Editing a minibinder against the nucleoid-associated protein DDW98_15975

The target is DDW98_15975, a nucleoid-associated protein from Gammaproteobacteria, possibly just one domain of it: MNSMAGPFDKLFEQARRLGDDMQRAAHDLANLEVTGEAGAGLIQVKLNGRREVNEVRIDPQLLRDQALLEDLLAGAMNDALRKLEKALGQKVTGMAGGFKMPGGFPGA

The starting design is a minibinder of 89 residues: SEEEEEEEEIELIESRLKSAVRRFIRLFFAALARDRRSSSRGDRRGRRRNGIRAYISFMRFQKRFSKALKRIRREFEEAIARVRRRRHQ

Backbone model:
Amino acid sequence: MNSMAGPFDKLFEQARRLGDDMQRAAHDLANLEVTGEAGAGLIQVKLNGRREVNEVRIDPQLLRDQALLEDLLAGAMNDALRKLEKALGQKVTGMAGGFKMPGGFPGA
Amino acid sequence: SEEEEEEEEIELIESRLKSAVRRFIRLFFAALARDRRSSSRGDRRGRRRNGIRAYISFMRFQKRFSKALKRIRREFEEAIARVRRRRHQ
Repeated sequence: MNSMAGPFDKLFEQARRLGDDMQRAAHDLANLEVTGEAGAGLIQVKLNGRREVNEVRIDPQLLRDQALLEDLLAGAMNDALRKLEKALGQKVTGMAGGFKMPGGFPGA
Repeated sequence: SEEEEEEEEIELIESRLKSAVRRFIRLFFAALARDRRSSSRGDRRGRRRNGIRAYISFMRFQKRFSKALKRIRREFEEAIARVRRRRHQ
């Protein structure tokens, strides 16, 4: 009787699917993007989950006022960082609720 | 008999490796439950809500889980192959 492959392969398939779901979630977290703003949108900064800056947009009228530009850029960056912290926290919490113990496992 | 001993050895290998996989999965869900409880209470305390820290922890756990599962699969396949080679002598 072949006892070697049946129940062990089923367990590994369930675990592999969970691992694949975690990998997909990791990619979603890494690519999660937020937009930080300052000056009612005169500066926009896009950050992703890796904390890479994907885009900086500066309204041309700010190029005439270096001090204002610098202040608003710092503000937009800080706004982006706050939003990223919130978005990552919410996303991880939501994903944690979406992962379920595979069927057939003993409780807890 | 020799066939019964082989089947028993294979079942022991399966049982050991199955327990390892279940342990990794249980540890994952236990960690998730702990983070949820800490997040609810820690909003006002020293366990700061930190999306970056949660992200890093998840990425680290996901990588370790995936790596361990691949190792367990490989070890199982190698162990079964060794048992089968002994049978064909």

The site is mostly hydrophobic. It follows a helical stretch of the target from F8 through M22 to A30, takes in another from E85 to A96, and continues into a loop from F99 to F105. The binder meets it with two helices. Every structure and binding outcome here is a prediction from a modeled interface, and none has been measured.

Each trial edits a binder residue in the working design, the best one so far, and is compared with that design.

1. What does E14→S do? E14, in the binder's first helix, rests against the target's F8. The variant is less likely to bind, by the model, and is dropped. It has no reliable placement on the target, so its contacts can't be read. Serine may be too short to reach the ring, and it also supports helices less well than glutamate.

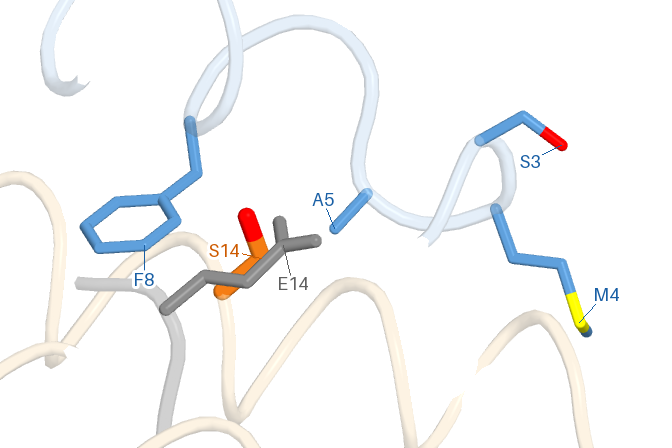
E14→S near the target's S3, M4, A5 and F8, with the old side chain gray, the new one orange and target residues blue. Dashes in these pictures mark polar contacts in a single prediction; the description keeps to bonds found in a majority of the models.

2. How does E11→D fare? The binder's E11, in the same helix, has no lasting contact with the target. By the model, binding is about as likely as before, so E11 stays. Aspartate makes no lasting contact either. The binder's E14 gains a hydrogen bond to the backbone of target F8, and a few other contacts shift, but keeping the same charge away from the interface seems to matter little.

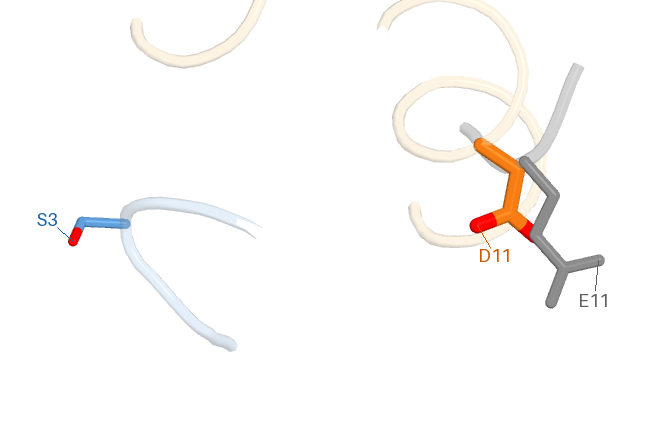
E11→D, shown with the target's S3.

3. What about R84→L? R84, late in the binder's second helix, touches the target's M4. The model makes this variant less likely to bind, and it is set aside. No trustworthy pose emerges. Leucine is ordinarily a good neighbor for methionine, so perhaps arginine's reach or its comfort in water counts for more here.

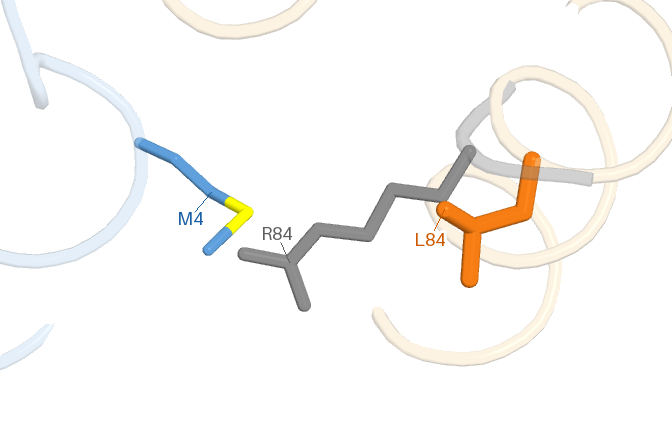
R84→L beside the target's M4, with the variant laid onto the earlier design's pose.

4. What happens with L69→E? L69, in the second helix, lies against the target's F12, A15 and R16. With glutamate, the design is less likely to bind, by the model, and L69 is kept. The model cannot place the variant with confidence. An acid could in principle pair with R16, but putting a charge against F12 and A15 probably costs more than that would return.

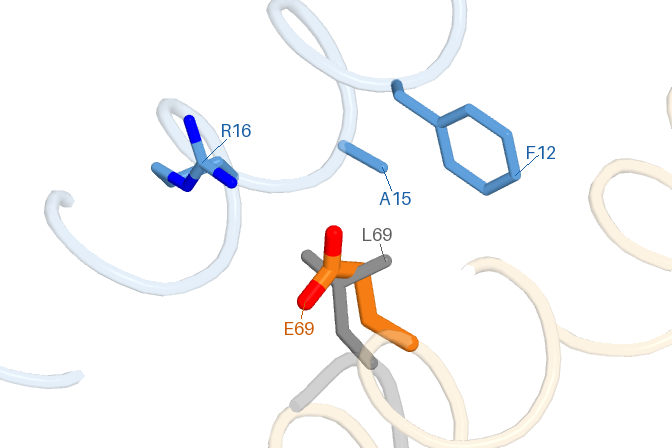
L69→E with the target's F12, A15 and R16.

5. What does F76→Y change? F76, further along that helix, touches the target's M4 and F8. The variant is far more likely to bind, by the model, and becomes the working design. Y76 keeps F8 but leaves M4. Elsewhere, the binder's R26 gains target F105 and its F65 gains target A15, while its I25 loses target M101. A hydroxyl may suit a partly exposed ring, though no hydrogen bond from it to the target appears, and the contacts don't explain so large a gain.

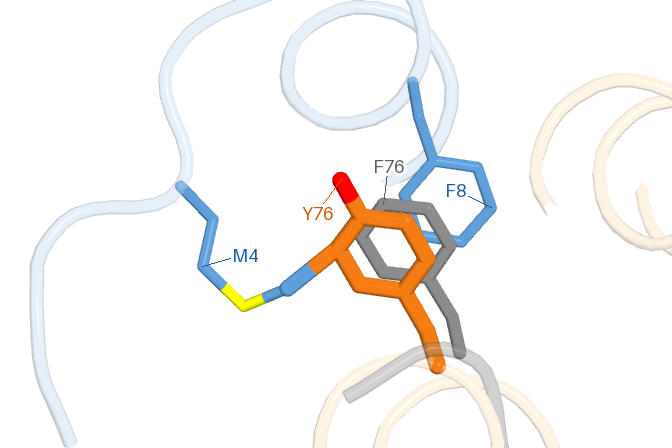
F76→Y with the target's M4 and F8.

6. How does F28→I compare? The binder's F28, in the first helix, meets the target's L18, M22 and F99. This variant is less likely to bind, by the model, and is not kept. I28 holds M22 and F99 but loses L18, and the pose shifts. The binder's K18 and V21 come off target L11, while its L17 moves onto L11 and F12. The smaller side chain probably cannot span the patch as the ring does.

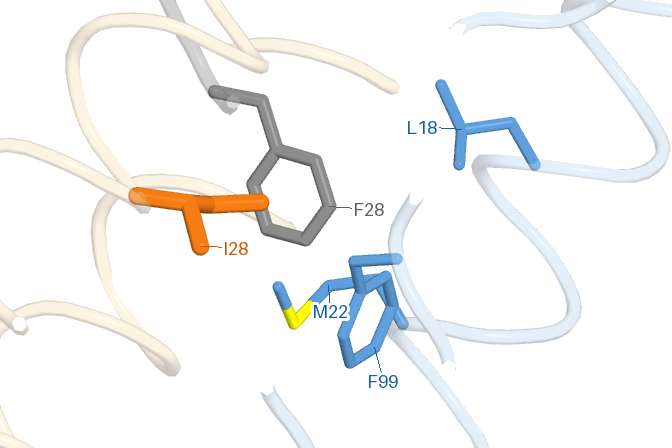
F28→I among the target's L18, M22 and F99.

7. What comes of E14→I? The binder's E14 still rests on target F8. The model finds the variant far less likely to bind, so glutamate remains. There is no dependable pose to inspect. With serine also losing, the position may want a long, helix-friendly side chain with a polar tip, which a compact hydrophobe cannot imitate.

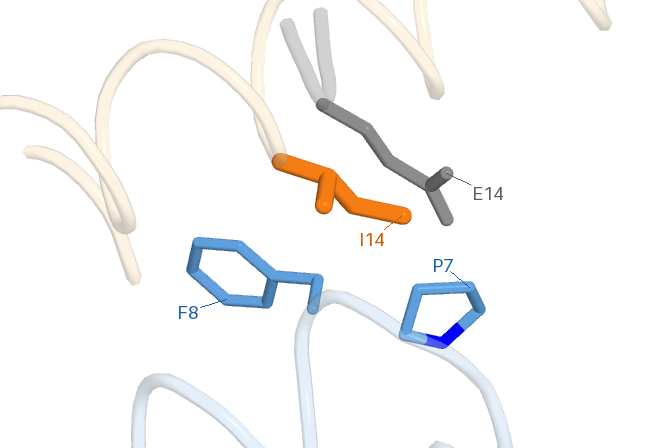
E14→I near the target's P7 and F8, with the variant laid onto the earlier design's pose.

8. And F28→L? Leucine replaces the ring that contacts the target's L18, M22 and F99. By the model, the design is far less likely to bind, and the edit is discarded. Its position on the target is uncertain. Leucine suits helices well, so the shortcoming it likely shares with isoleucine is the lack of a broad aromatic face.

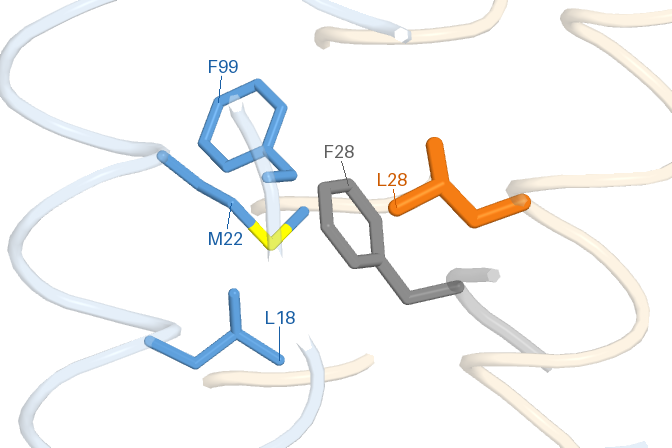
F28→L with the target's L18, M22 and F99.

9. What is the effect of A31→L? A31 sits in the binder's first helix without any steady hold on the target. The variant is more likely to bind, by the model, so the working design now carries F76→Y and A31→L. L31 has no steady target contact either, and the only change is that the binder's R49 leaves target E85. The contacts don't account for the gain, although leucine might improve packing within the binder.

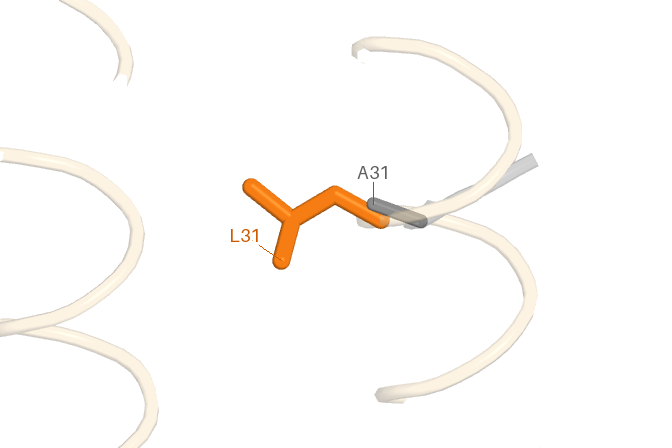
A31→L, with no target residue close enough to be drawn.

10. Where does F61→A lead? F61, in the binder's second helix, touches the target's M22. The alanine variant is far less likely to bind, by the model, and is rejected. The model settles on no convincing arrangement. Removing the ring probably leaves a gap beside the methionine, and may also loosen the binder's own core.

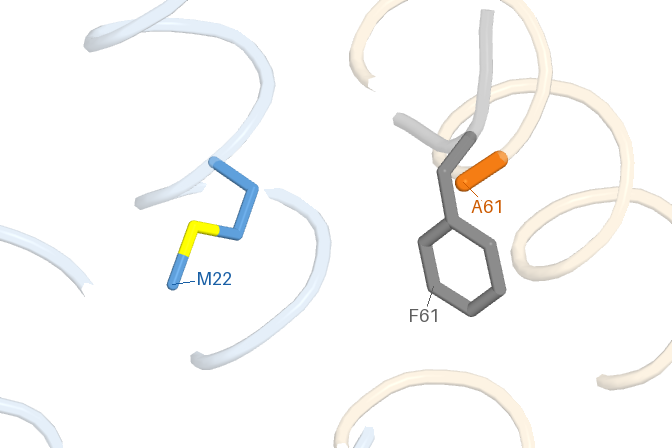
F61→A beside the target's M22.

11. How about Q62→V? The binder's Q62 lies against the target's M22 and Q23. The model sees about the same likelihood of binding, and the working design keeps glutamine. Valine touches the same residues, which suggests that this spot relies on modest packing and has little need for the amide.

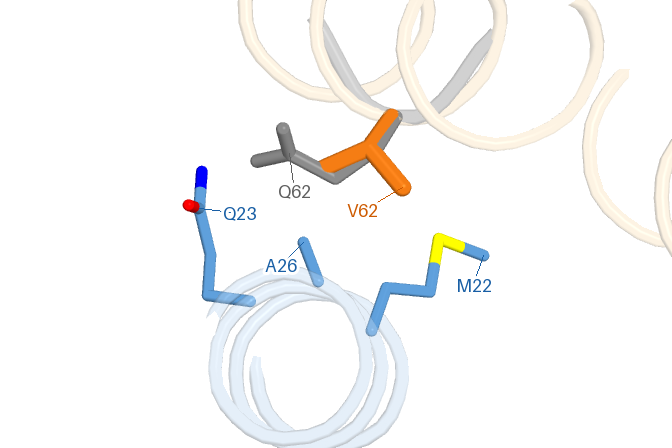
Q62→V with the target's M22, Q23 and A26.

12. What follows from F65→W? The binder's F65 covers the target's A15, G19 and M22. With tryptophan, the design is far less likely to bind, by the model, so F65 stays. W65 keeps A15 and M22 and even forms a hydrogen bond to the backbone of A15, but it loses G19. Glycine leaves a shallow hollow on a helix, and phenylalanine probably fits it more closely than the larger ring can.

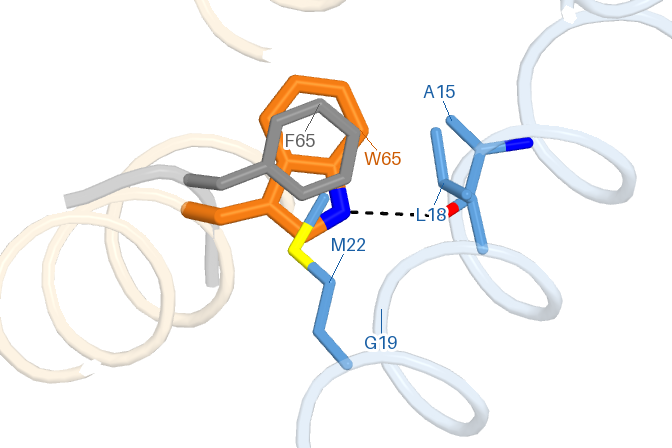
F65→W with the target's A15, L18, G19 and M22.

13. What does F61→W do? This edit enlarges the binder ring that touches target M22. By the model, the variant is less likely to bind, and it goes no further. W61 has no consistent target contact. The binder also loses the backbone hydrogen bond from its G51 to target E85, and the contact between its L69 and target R16. Since alanine lost too, the space seems sized for phenylalanine.

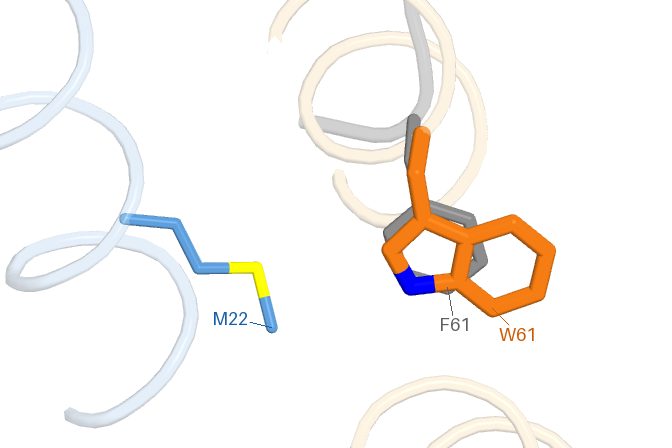
F61→W beside the target's M22.

14. How does I52→P turn out? I52, near the start of the binder's second helix, touches the target's R51 and E85. The model rates the variant far less likely to bind, and isoleucine is retained. P52 keeps R51 but loses E85, and the neighboring binder residue G51 loses its backbone hydrogen bond to E85. Proline has a rigid ring and no backbone NH, so it likely spoils the way this helix end meets the glutamate.

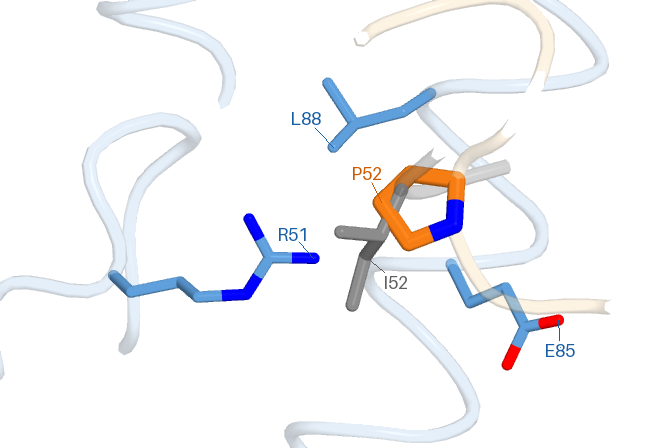
I52→P with the target's R51, E85 and L88.

15. What about Q62→Y? Tyrosine replaces the binder glutamine that meets target M22 and Q23. The result is less likely to bind, by the model, and is left behind. Y62 keeps both contacts and adds target A26, but the binder's F61 comes away from M22. Given that valine was tolerated, the ring's bulk may be disturbing its neighbor's fit.

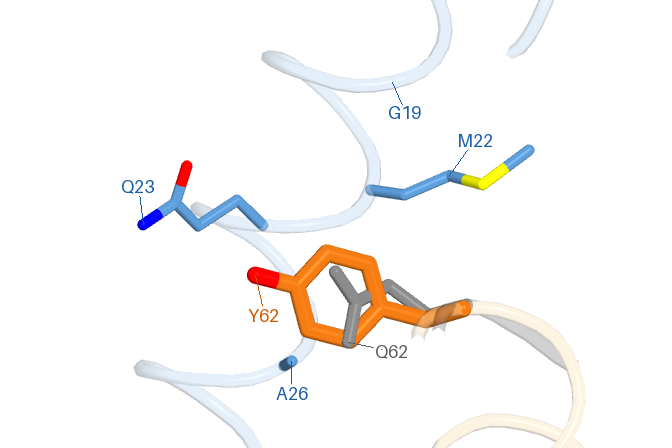
Q62→Y with the target's G19, M22, Q23 and A26.

16. What happens with I25→L? I25, in the binder's first helix, bridges the target's helical A15 and L18 and its loop residues P102 and F105. By the model, this variant is far less likely to bind, so I25 remains. L25 keeps only L18 of these and picks up M101. Contacts with target F8 and L11 are also reshuffled along the binder's helix. The two side chains are the same size, so the position of the branch probably decides the fit.

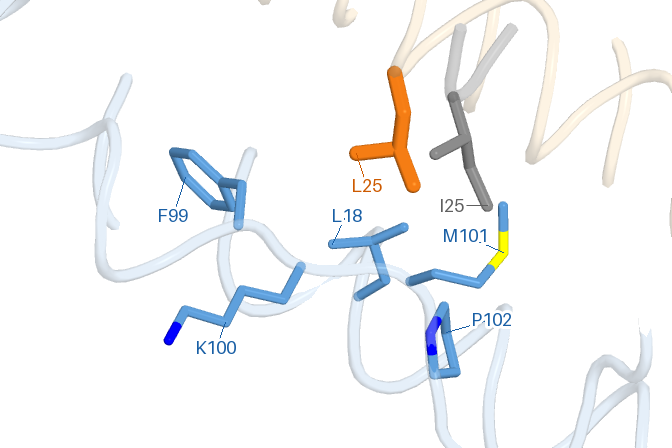
I25→L with the target's L18, F99, K100, M101 and P102, with the old binder laid onto the new pose.

17. How does Y55→L fare? Y55, in the binder's second helix, reaches the target's L29, A30 and L88. The variant is far less likely to bind, by the model, and is dropped. L55 touches only L29, while the binder's M59 loses target A26 and its L69 loses target R16. Leucine appears too short to connect the target helices as tyrosine does.

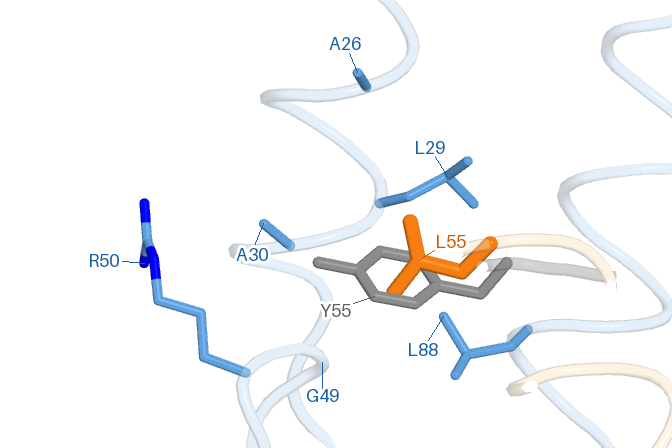
Y55→L with the target's A26, L29, A30, G49, R50 and L88.

18. What does F28→L do with L31 now in place? The binder's F28 still meets target L18, M22 and F99. The design is again far less likely to bind, by the model, and F28 is kept. This time the contacts can be read: L28 holds L18 and M22 but loses F99. The binder's K18 also leaves target F8, its I25 leaves target L18, and its G51 loses the hydrogen bond to target E85. Isoleucine lost a different side of the same patch, which supports the idea that spanning it takes a ring.

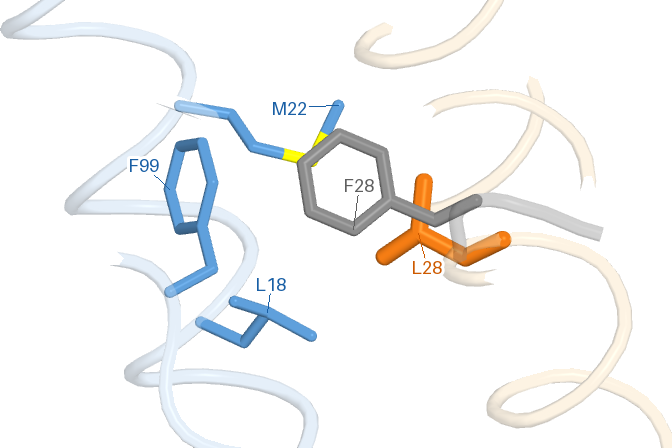
F28→L in the later design, with the target's L18, M22 and F99.

The best design overall carries A31→L and F76→Y. By the model, it is far more likely to bind than the start, and its interface is predicted with confidence.

Its sequence is: SEEEEEEEEIELIESRLKSAVRRFIRLFFALLARDRRSSSRGDRRGRRRNGIRAYISFMRFQKRFSKALKRIRREYEEAIARVRRRRHQ

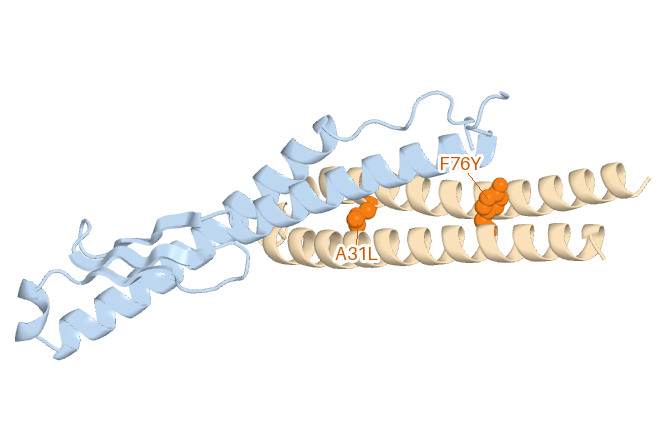
The whole final complex, with the target pale blue, the binder pale orange and the side chains that differ from the start as orange spheres.

For this target, the predictions favor closely fitted hydrophobic side chains around its M22. That means phenylalanine at binder positions 28, 61 and 65, tyrosine at 55 to reach target L29 and L88, and isoleucine at 25 between the target's helix and loop. The binder's F58 and F29 also make broad contact, though neither was tested. Position 62 accepts glutamine or valine.

Toward the target's F8 and F12, the predictions favor glutamate at binder position 14, leucine at 69, tyrosine at 76 and arginine at 84. At the other end, they favor I52 and a helix start whose backbone can hydrogen bond to target E85. Leucine is preferred at binder position 31, although it has no steady contact with the target.

The predictions argue against shrinking the rings at binder positions 28, 55 and 61, adding bulk at 61, 62 or 65, and placing an acid at 69 or proline at 52. Shape seems to matter as much as hydrophobicity, since even leucine for isoleucine at 25 makes predicted binding far less likely.